Biochemist: A tyrosine sits between a lysine and an isoleucine on one strand of our target, ribosomal protein L7Ae/L30e/S12e/Gadd45 from Thermohalobacteraceae.

The target's sequence is: MKRIYSMLGLGRKAGFIETGGTACELSIKKKKCNLLIIAINASQNTKDKFMSLCKRYKIKYILFGDKELLGKSTGKESISIIAITDKQFTESLIKKLST

The starting binder, a nanobody, is: EVQLQASGGGLVQAGGSLRLSCAASGRTSSNNADAWFRQAPGKEREFVTAIRPIDGTTSYTDSVKGRFTISRDNAKNTVYLEMNSLKPEDTAVYYCATGVVINGRISTSESDYVYWGQGTQVTVSS

Folding the sequences together gives this model.
Amino acid sequence: MKRIYSMLGLGRKAGFIETGGTACELSIKKKKCNLLIIAINASQNTKDKFMSLCKRYKIKYILFGDKELLGKSTGKESISIIAITDKQFTESLIKKLST
Amino acid sequence: EVQLQASGGGLVQAGGSLRLSCAASGRTSSNNADAWFRQAPGKEREFVTAIRPIDGTTSYTDSVKGRFTISRDNAKNTVYLEMNSLKPEDTAVYYCATGVVINGRISTSESDYVYWGQGTQVTVSS
């Protein structure tokens, strides 16, 4: 649990993630996103929008975490959406999430 | 780390029944799917069935529908596979596996499952 948030903070410093709705939407449309993380407590409108985008552009998504913790781990107050843009980092995250 | 221990295999006559168990330890996430795969001699490992723990949704490969039942005991952190009306074609090593639910769906691809048990042999004689 805390390990995933720490990994996300490292991923941001390494340039492997995008945060925020506009950057994530662009990342999906340009197919630079390898995995989208949607906060469990994101609004239903946000969930619907990004799940539809991921389906249309064939991007994988998961529901994980909450807005406050995702924001804190990546240097923001609150984040509903995180795009992971590095393939190897995505594989490491999925492995840790499977624990 | 998640550790999975499959057990309950054995030799049974066609038409018989077996119950496999997969005990998990070290699990820390509720965002998992638990699956059974099998590998017959000389064949690739194939999806058999899976359960999504959050709502109990199940998926079965066509050849086992109506004969096999997957279930989960959340208190014991154990997944079961009840196999009835067994056929020689069911002879295989059965593996349990777990992975994160992606796109809200149960995956039938073994590459989407991260942790694997050692497997248990099921042999069905004619």

Structural biologist: Every structure here, and every verdict on whether binding rises, falls or holds, is computed rather than measured. Numbering runs sequentially along each chain, without an antibody scheme. The starting nanobody has no reliable placement on the target, so its contacts are unknown.

Biochemist: In the binder's CDR3 loop, are valine in place of Ile102 and tyrosine in place of Asn103 likely to strengthen binding?

Structural biologist: No, they are predicted to weaken it. This design also lacks a reliable placement, so no contacts explain the decline.

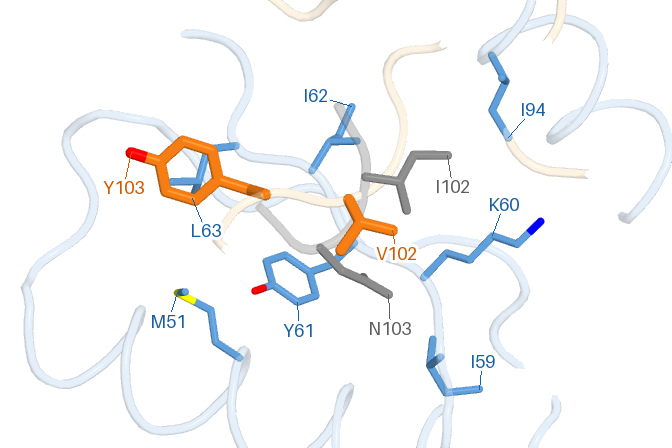
Valine at 102 and tyrosine at 103 with target Lys60, Tyr61 and Ile62; old side chains are gray, new ones orange and target residues blue. Dashes in these pictures mark polar contacts in a single prediction; the discussion ignores those that don't recur across predictions.

Biochemist: Does leucine in place of Ser29, in CDR1, hurt or help?

Structural biologist: Neither, by prediction. The greasier side chain leaves the binding mode unresolved, and the starting sequence remains the running best.

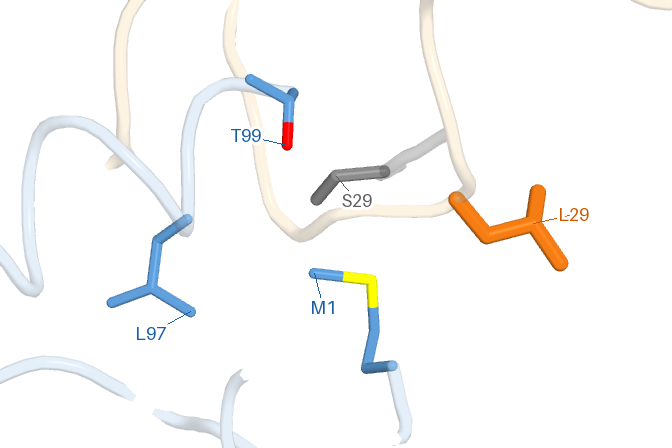
Leucine in place of Ser29, with target Met1, Leu97 and Thr99.

Biochemist: Is phenylalanine in place of Asn103 bad news for binding?

Structural biologist: Yes, predicted binding suffers. There is no trustworthy pose to inspect, but an aromatic ring may be a poor substitute for a small polar amide here.

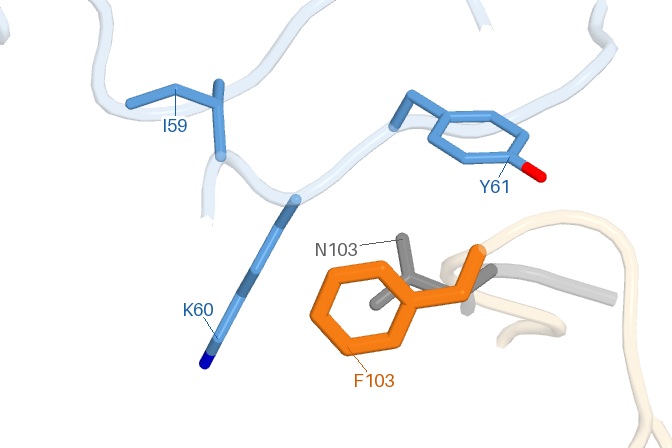
Phenylalanine in place of Asn103, with target Ile59, Lys60 and Tyr61.

Biochemist: If the running best acquires serine in place of Asn32, in CDR1, and glutamate in place of Asn103, which way does binding move?

Structural biologist: Downward, the prediction says. The placement stays uncertain, and the effects of the two mutations can't be separated.

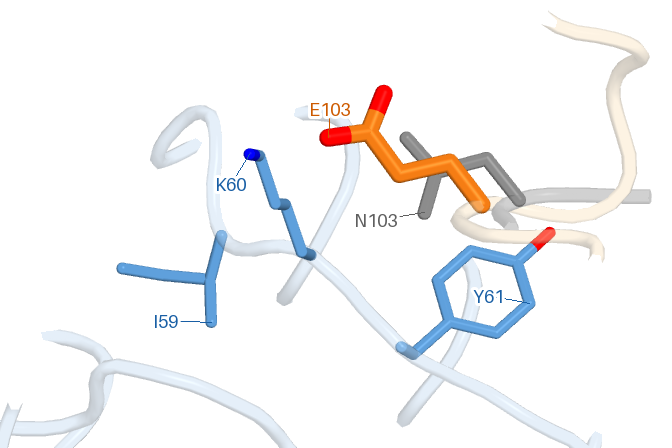
Glutamate in place of Asn103, with target Ile59, Lys60 and Tyr61.

Biochemist: Would leucine in place of Ile102 and aspartate in place of Gly104 be bad news?

Structural biologist: No, good news: predicted binding improves, and this becomes the running best. A credible pose appears, with Leu102 grazing target Leu35, Lys60, Tyr61 and Ile62, and Asp104 resting against target Tyr61. Replacing a flexible glycine may steady CDR3 beside that strand, though either mutation could contribute.

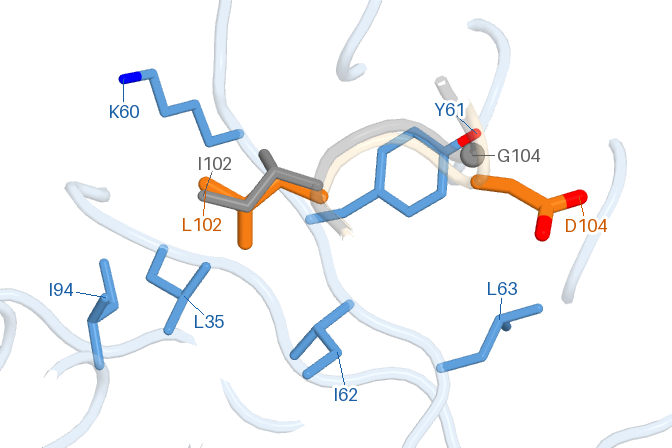
Leucine at 102 and aspartate at 104, with target Leu35, Lys60, Tyr61 and Ile62.

Biochemist: With those carried forward, is alanine in place of Asn103 a favourable change?

Structural biologist: Asn103 lies against target Tyr61 and hydrogen-bonds to it through both backbone and side chain. Alanine is predicted to be very unfavourable, and the pose becomes unreliable. A methyl group cannot replace the amide's bond to the target backbone, which probably helps anchor the loop.

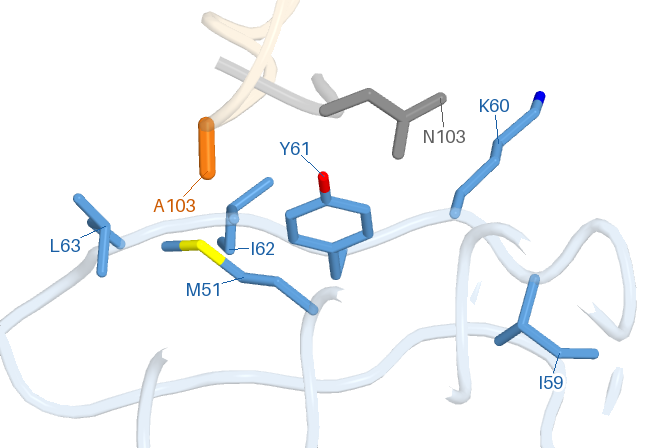
Alanine in place of Asn103, with target Lys60, Tyr61 and Ile62.

Biochemist: In CDR1, are serine in place of Arg27 and lysine in place of Thr28 likely to strengthen binding?

Structural biologist: Arg27 only brushes target Thr99, while Thr28 hydrogen-bonds to it through backbone and hydroxyl. The pair is expected to weaken binding, and no clear placement survives. Losing the hydroxyl may matter, but this design doesn't isolate it.

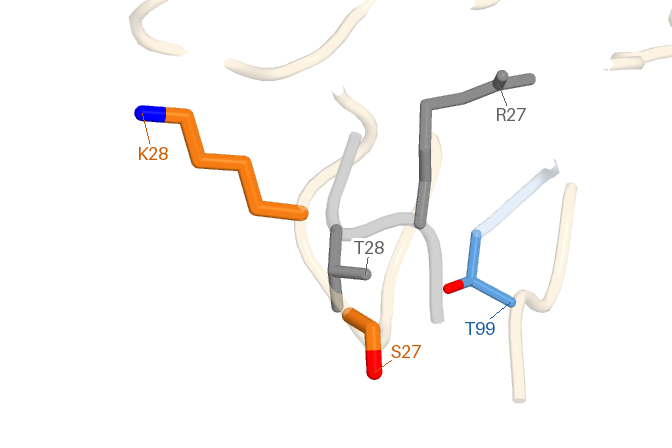
Serine at 27 and lysine at 28, with target Thr99.

Biochemist: Say whether histidine in place of Pro53, in CDR2, with glycine in place of Asp104, hurts or helps.

Structural biologist: Pro53 has no consistent target contact, and Asp104 leans on target Tyr61. The pair hurts predicted binding badly. The pose is lost even with Leu102 present, which fits a role for Asp104, although the histidine could share the blame.

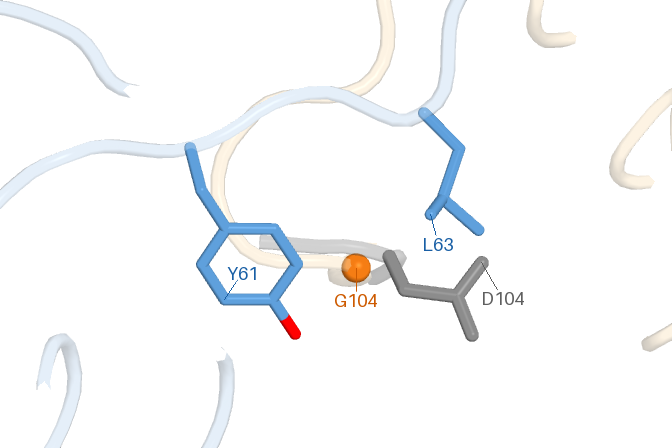
Glycine in place of Asp104, with target Tyr61 and Leu63.

Biochemist: Frankly, are glutamine in place of Val101 and isoleucine in place of Asn103 bad news?

Structural biologist: Val101 skims target Ile62, and Asn103 bonds to target Tyr61. Yes, modelled binding suffers greatly, with no dependable pose. Isoleucine's side chain cannot hydrogen-bond, a plausible cause, but the glutamine's share is unknown.

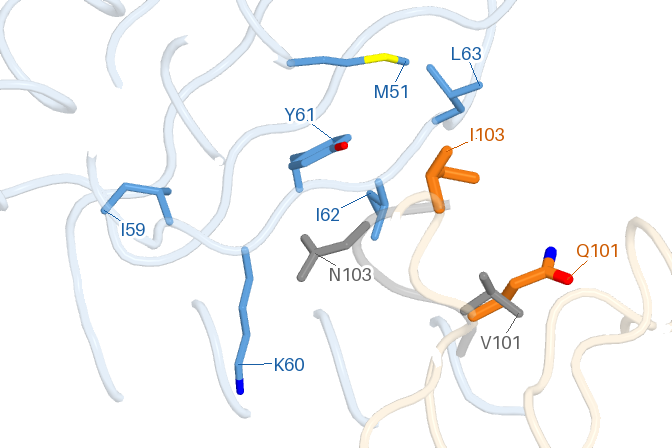
Glutamine at 101 and isoleucine at 103, with target Lys60, Tyr61 and Ile62.

Biochemist: Suppose the running best takes valine in place of Asp104. Where does binding go?

Structural biologist: That replaces the side chain resting on target Tyr61, and predicted binding goes sharply downward. The placement becomes uncertain. Simply avoiding glycine seems insufficient, so aspartate's polarity or its backbone preferences may matter.

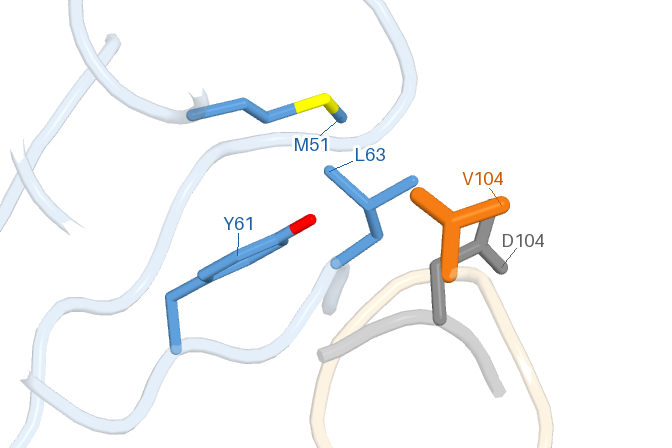
Valine in place of Asp104, with target Met51, Tyr61 and Leu63.

Biochemist: Is it bad news to put lysine in place of Ser29 and tyrosine in place of Asn103?

Structural biologist: Ser29 shares a backbone hydrogen bond with target Thr99, and Asn103 holds target Tyr61. Yes, very bad news in the prediction, and no convincing pose remains. This fits the other losses at 103, though the lysine may add to it.

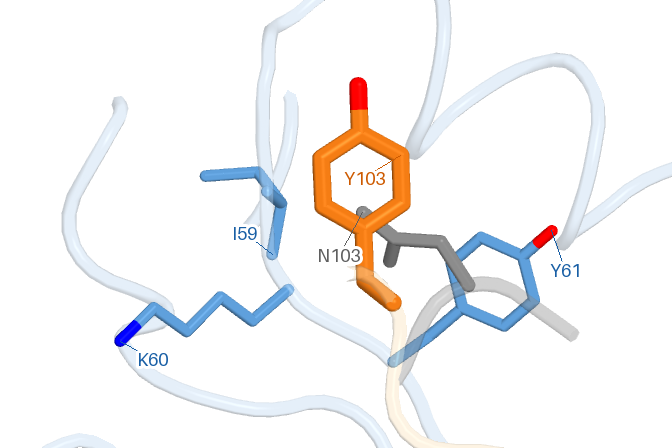
Tyrosine in place of Asn103, with target Ile59, Lys60 and Tyr61.

Biochemist: Is alanine in place of Thr28 favourable?

Structural biologist: Thr28 hydrogen-bonds to target Thr99, and the mutation is computed to be unfavourable. Alanine only grazes that residue. Ser29 gains a bond to the backbone of target Leu97, but Asp112 loses its salt bridge to target Lys60, and Val114 and Tyr115 lose their packing against target Lys95. A small CDR1 change seems to shift CDR3 as well.

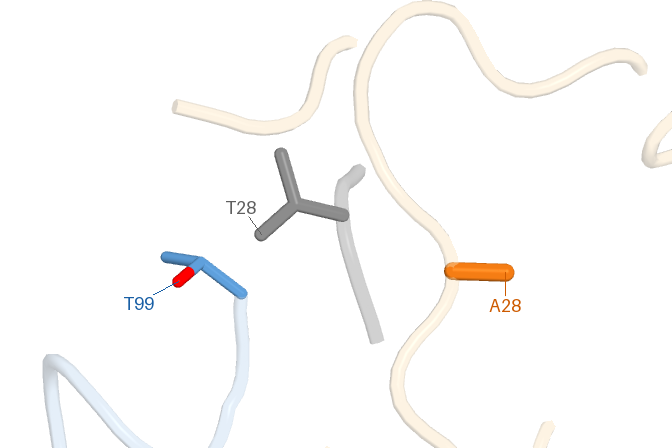
Alanine in place of Thr28, with target Thr99.

Biochemist: Is glutamine in place of the binder's Gly99, in CDR3, likely to strengthen binding?

Structural biologist: Gly99 makes glancing contact with target Ser98. No, glutamine is predicted to weaken binding greatly, leaving no reliable pose. Perhaps a side chain has no room there, or the loop needs glycine's backbone freedom.

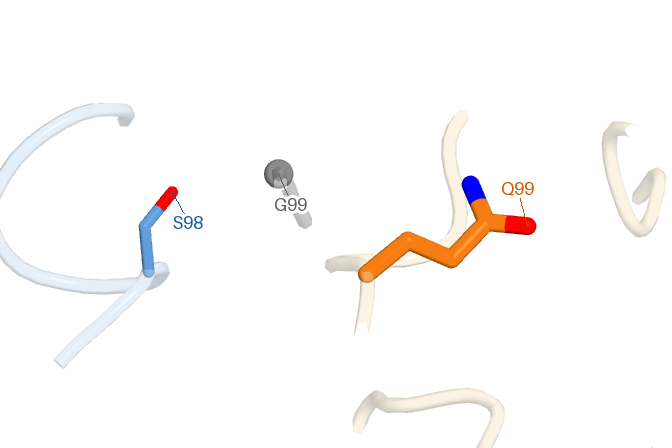
Glutamine in place of Gly99, with target Ser98.

Biochemist: Do phenylalanine in place of Leu102 and lysine in place of Tyr115 hurt or help?

Structural biologist: Leu102 has only light contacts. Tyr115 lies against target Lys95, Ser98 and Thr99, and bonds to the Lys95 backbone. The predicted answer is neither, so the pair isn't kept. Phe102 nestles against target Leu35, Lys60, Ile62 and Ile94, while Lys115 merely brushes target Ser98.

Elsewhere, Ile54 meets target Ile40 and Asn103 bonds to the backbone of target Ile59, but Thr28, Ser29 and Val100 lose hydrogen bonds to the end of the target chain. Better hydrophobic packing may be offsetting a looser hold there.

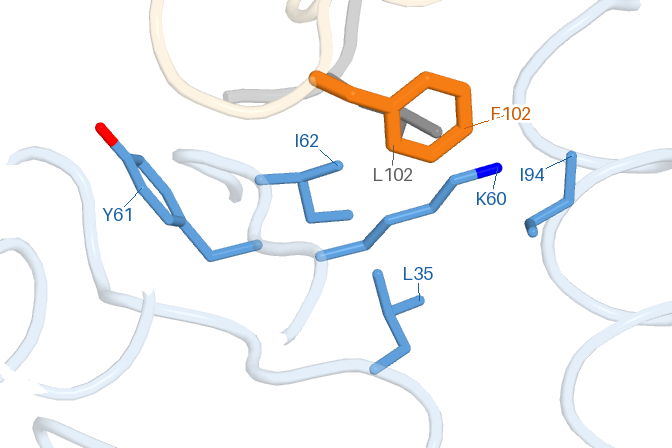
Phenylalanine in place of Leu102, with target Leu35, Lys60, Ile62 and Ile94.

Biochemist: Is aspartate in place of Tyr115 bad news?

Structural biologist: It removes the ring lying across target Lys95, Ser98 and Thr99. Yes, expected binding suffers, and the placement turns doubtful. A short carboxylate probably cannot cover that helix end, even with a lysine nearby.

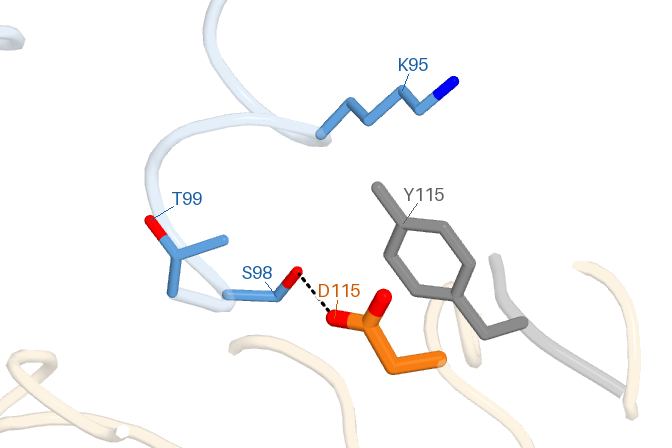
Aspartate in place of Tyr115, with target Lys95, Ser98 and Thr99.

Biochemist: If the running best acquires aspartate in place of Gly26, in CDR1, and valine in place of Pro53, which way does binding move?

Structural biologist: Gly26 just reaches target Thr99, and Pro53 has no lasting contact. Predicted binding moves strongly upward, making this the running best. Neither new residue touches the target consistently, though Ser29 gains a bond to the backbone of target Leu97. That bond also appears with alanine at 28, so the contacts don't explain the gain. Altered loop shape is one possibility.

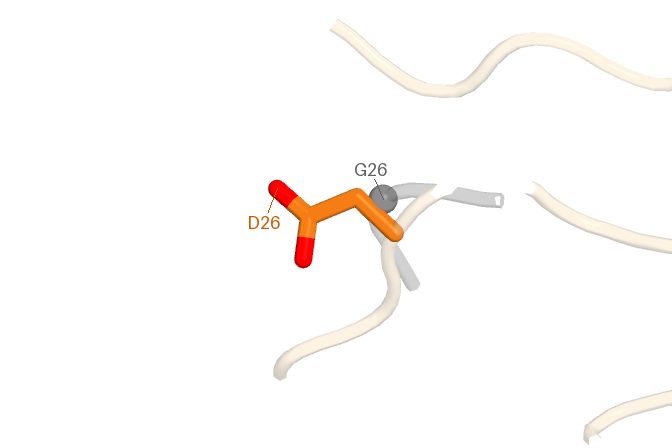
Aspartate in place of Gly26, with no target residue close enough to be drawn.

Biochemist: On that background, would lysine in place of Asn103 be bad news?

Structural biologist: Asn103 still packs against target Tyr61 and hydrogen-bonds to it. Yes, predicted binding falls steeply, with no trustworthy pose. Lysine can donate hydrogen bonds, so the need seems to be for asparagine's particular length and geometry.

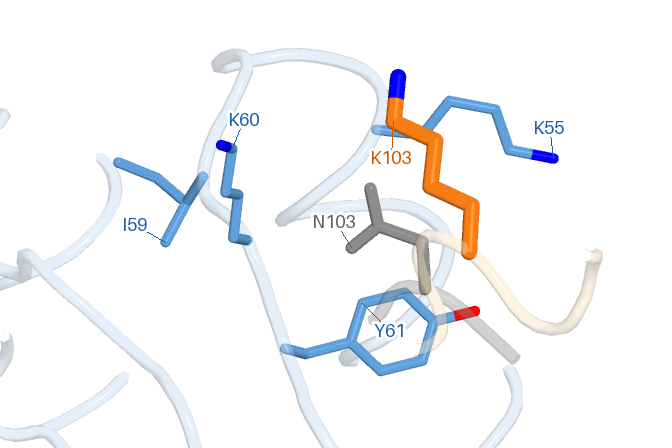
Lysine in place of Asn103, laid onto the earlier design's pose, with target Lys55, Ile59, Lys60 and Tyr61.

Biochemist: Is tyrosine in place of Val100, in CDR3, a favourable change?

Structural biologist: Val100 sits against target Leu97, and its backbone bonds to target Ser98. Yes, tyrosine is predicted to be highly favourable, and it joins the running best. It keeps that bond and packs against target Ile62, Leu97 and Ser98, so the larger ring probably helps by spanning strand and helix. CDR1 adjusts too: Ser29 trades its bond to target Leu97 for packing and a backbone bond with target Ser98, and Thr28 loses hydrogen bonds to target Thr99.

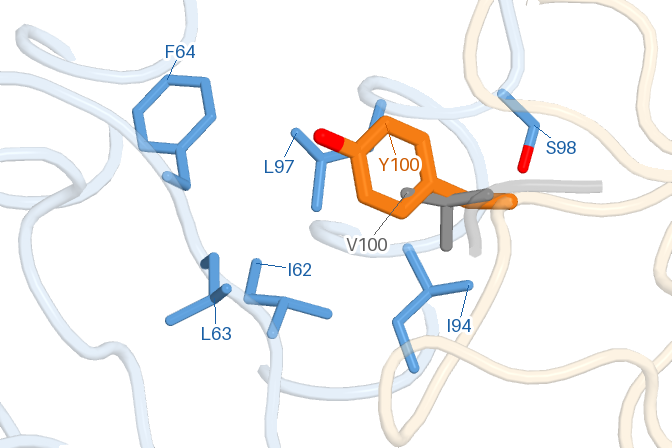
Tyrosine in place of Val100, with target Ile62, Phe64, Ile94, Leu97 and Ser98.

Biochemist: Which design is best overall?

Structural biologist: The one carrying Asp26, Val53, Tyr100, Leu102 and Asp104. It is predicted to bind far better than the start, with a confidently modelled interface.

Its sequence is: EVQLQASGGGLVQAGGSLRLSCAASDRTSSNNADAWFRQAPGKEREFVTAIRVIDGTTSYTDSVKGRFTISRDNAKNTVYLEMNSLKPEDTAVYYCATGYVLNDRISTSESDYVYWGQGTQVTVSS

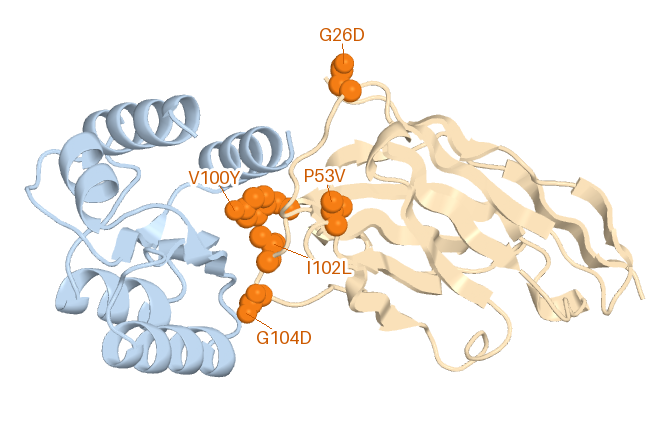
The whole final complex, with the target pale blue, the binder pale orange and side chains that differ from the start as orange spheres.

Biochemist: What does this target want from a binder?

Structural biologist: The predictions favour a CDR3 that holds both the target's Tyr61 strand and its last helix. That means asparagine at binder position 103 to hydrogen-bond along the strand, tyrosine at 100 to cover target Ile62 and Leu97, and a hydrophobic residue such as leucine at 102 against target Lys60 and Ile94. Around these, Asp112 pairs with target Lys60, Val114 rests on target Lys95, and Tyr115 covers the chain's end, while the small polar Ser29 and Asn32 of CDR1 bond to target Ser98.

They also favour keeping Asp104, although it is not among the final interface contacts, and Asp26 with Val53 as a pair. They disfavour every replacement tried for Asn103, as well as glutamine at 99, valine at 104, aspartate at 115 and, in the earlier pose, alanine at 28.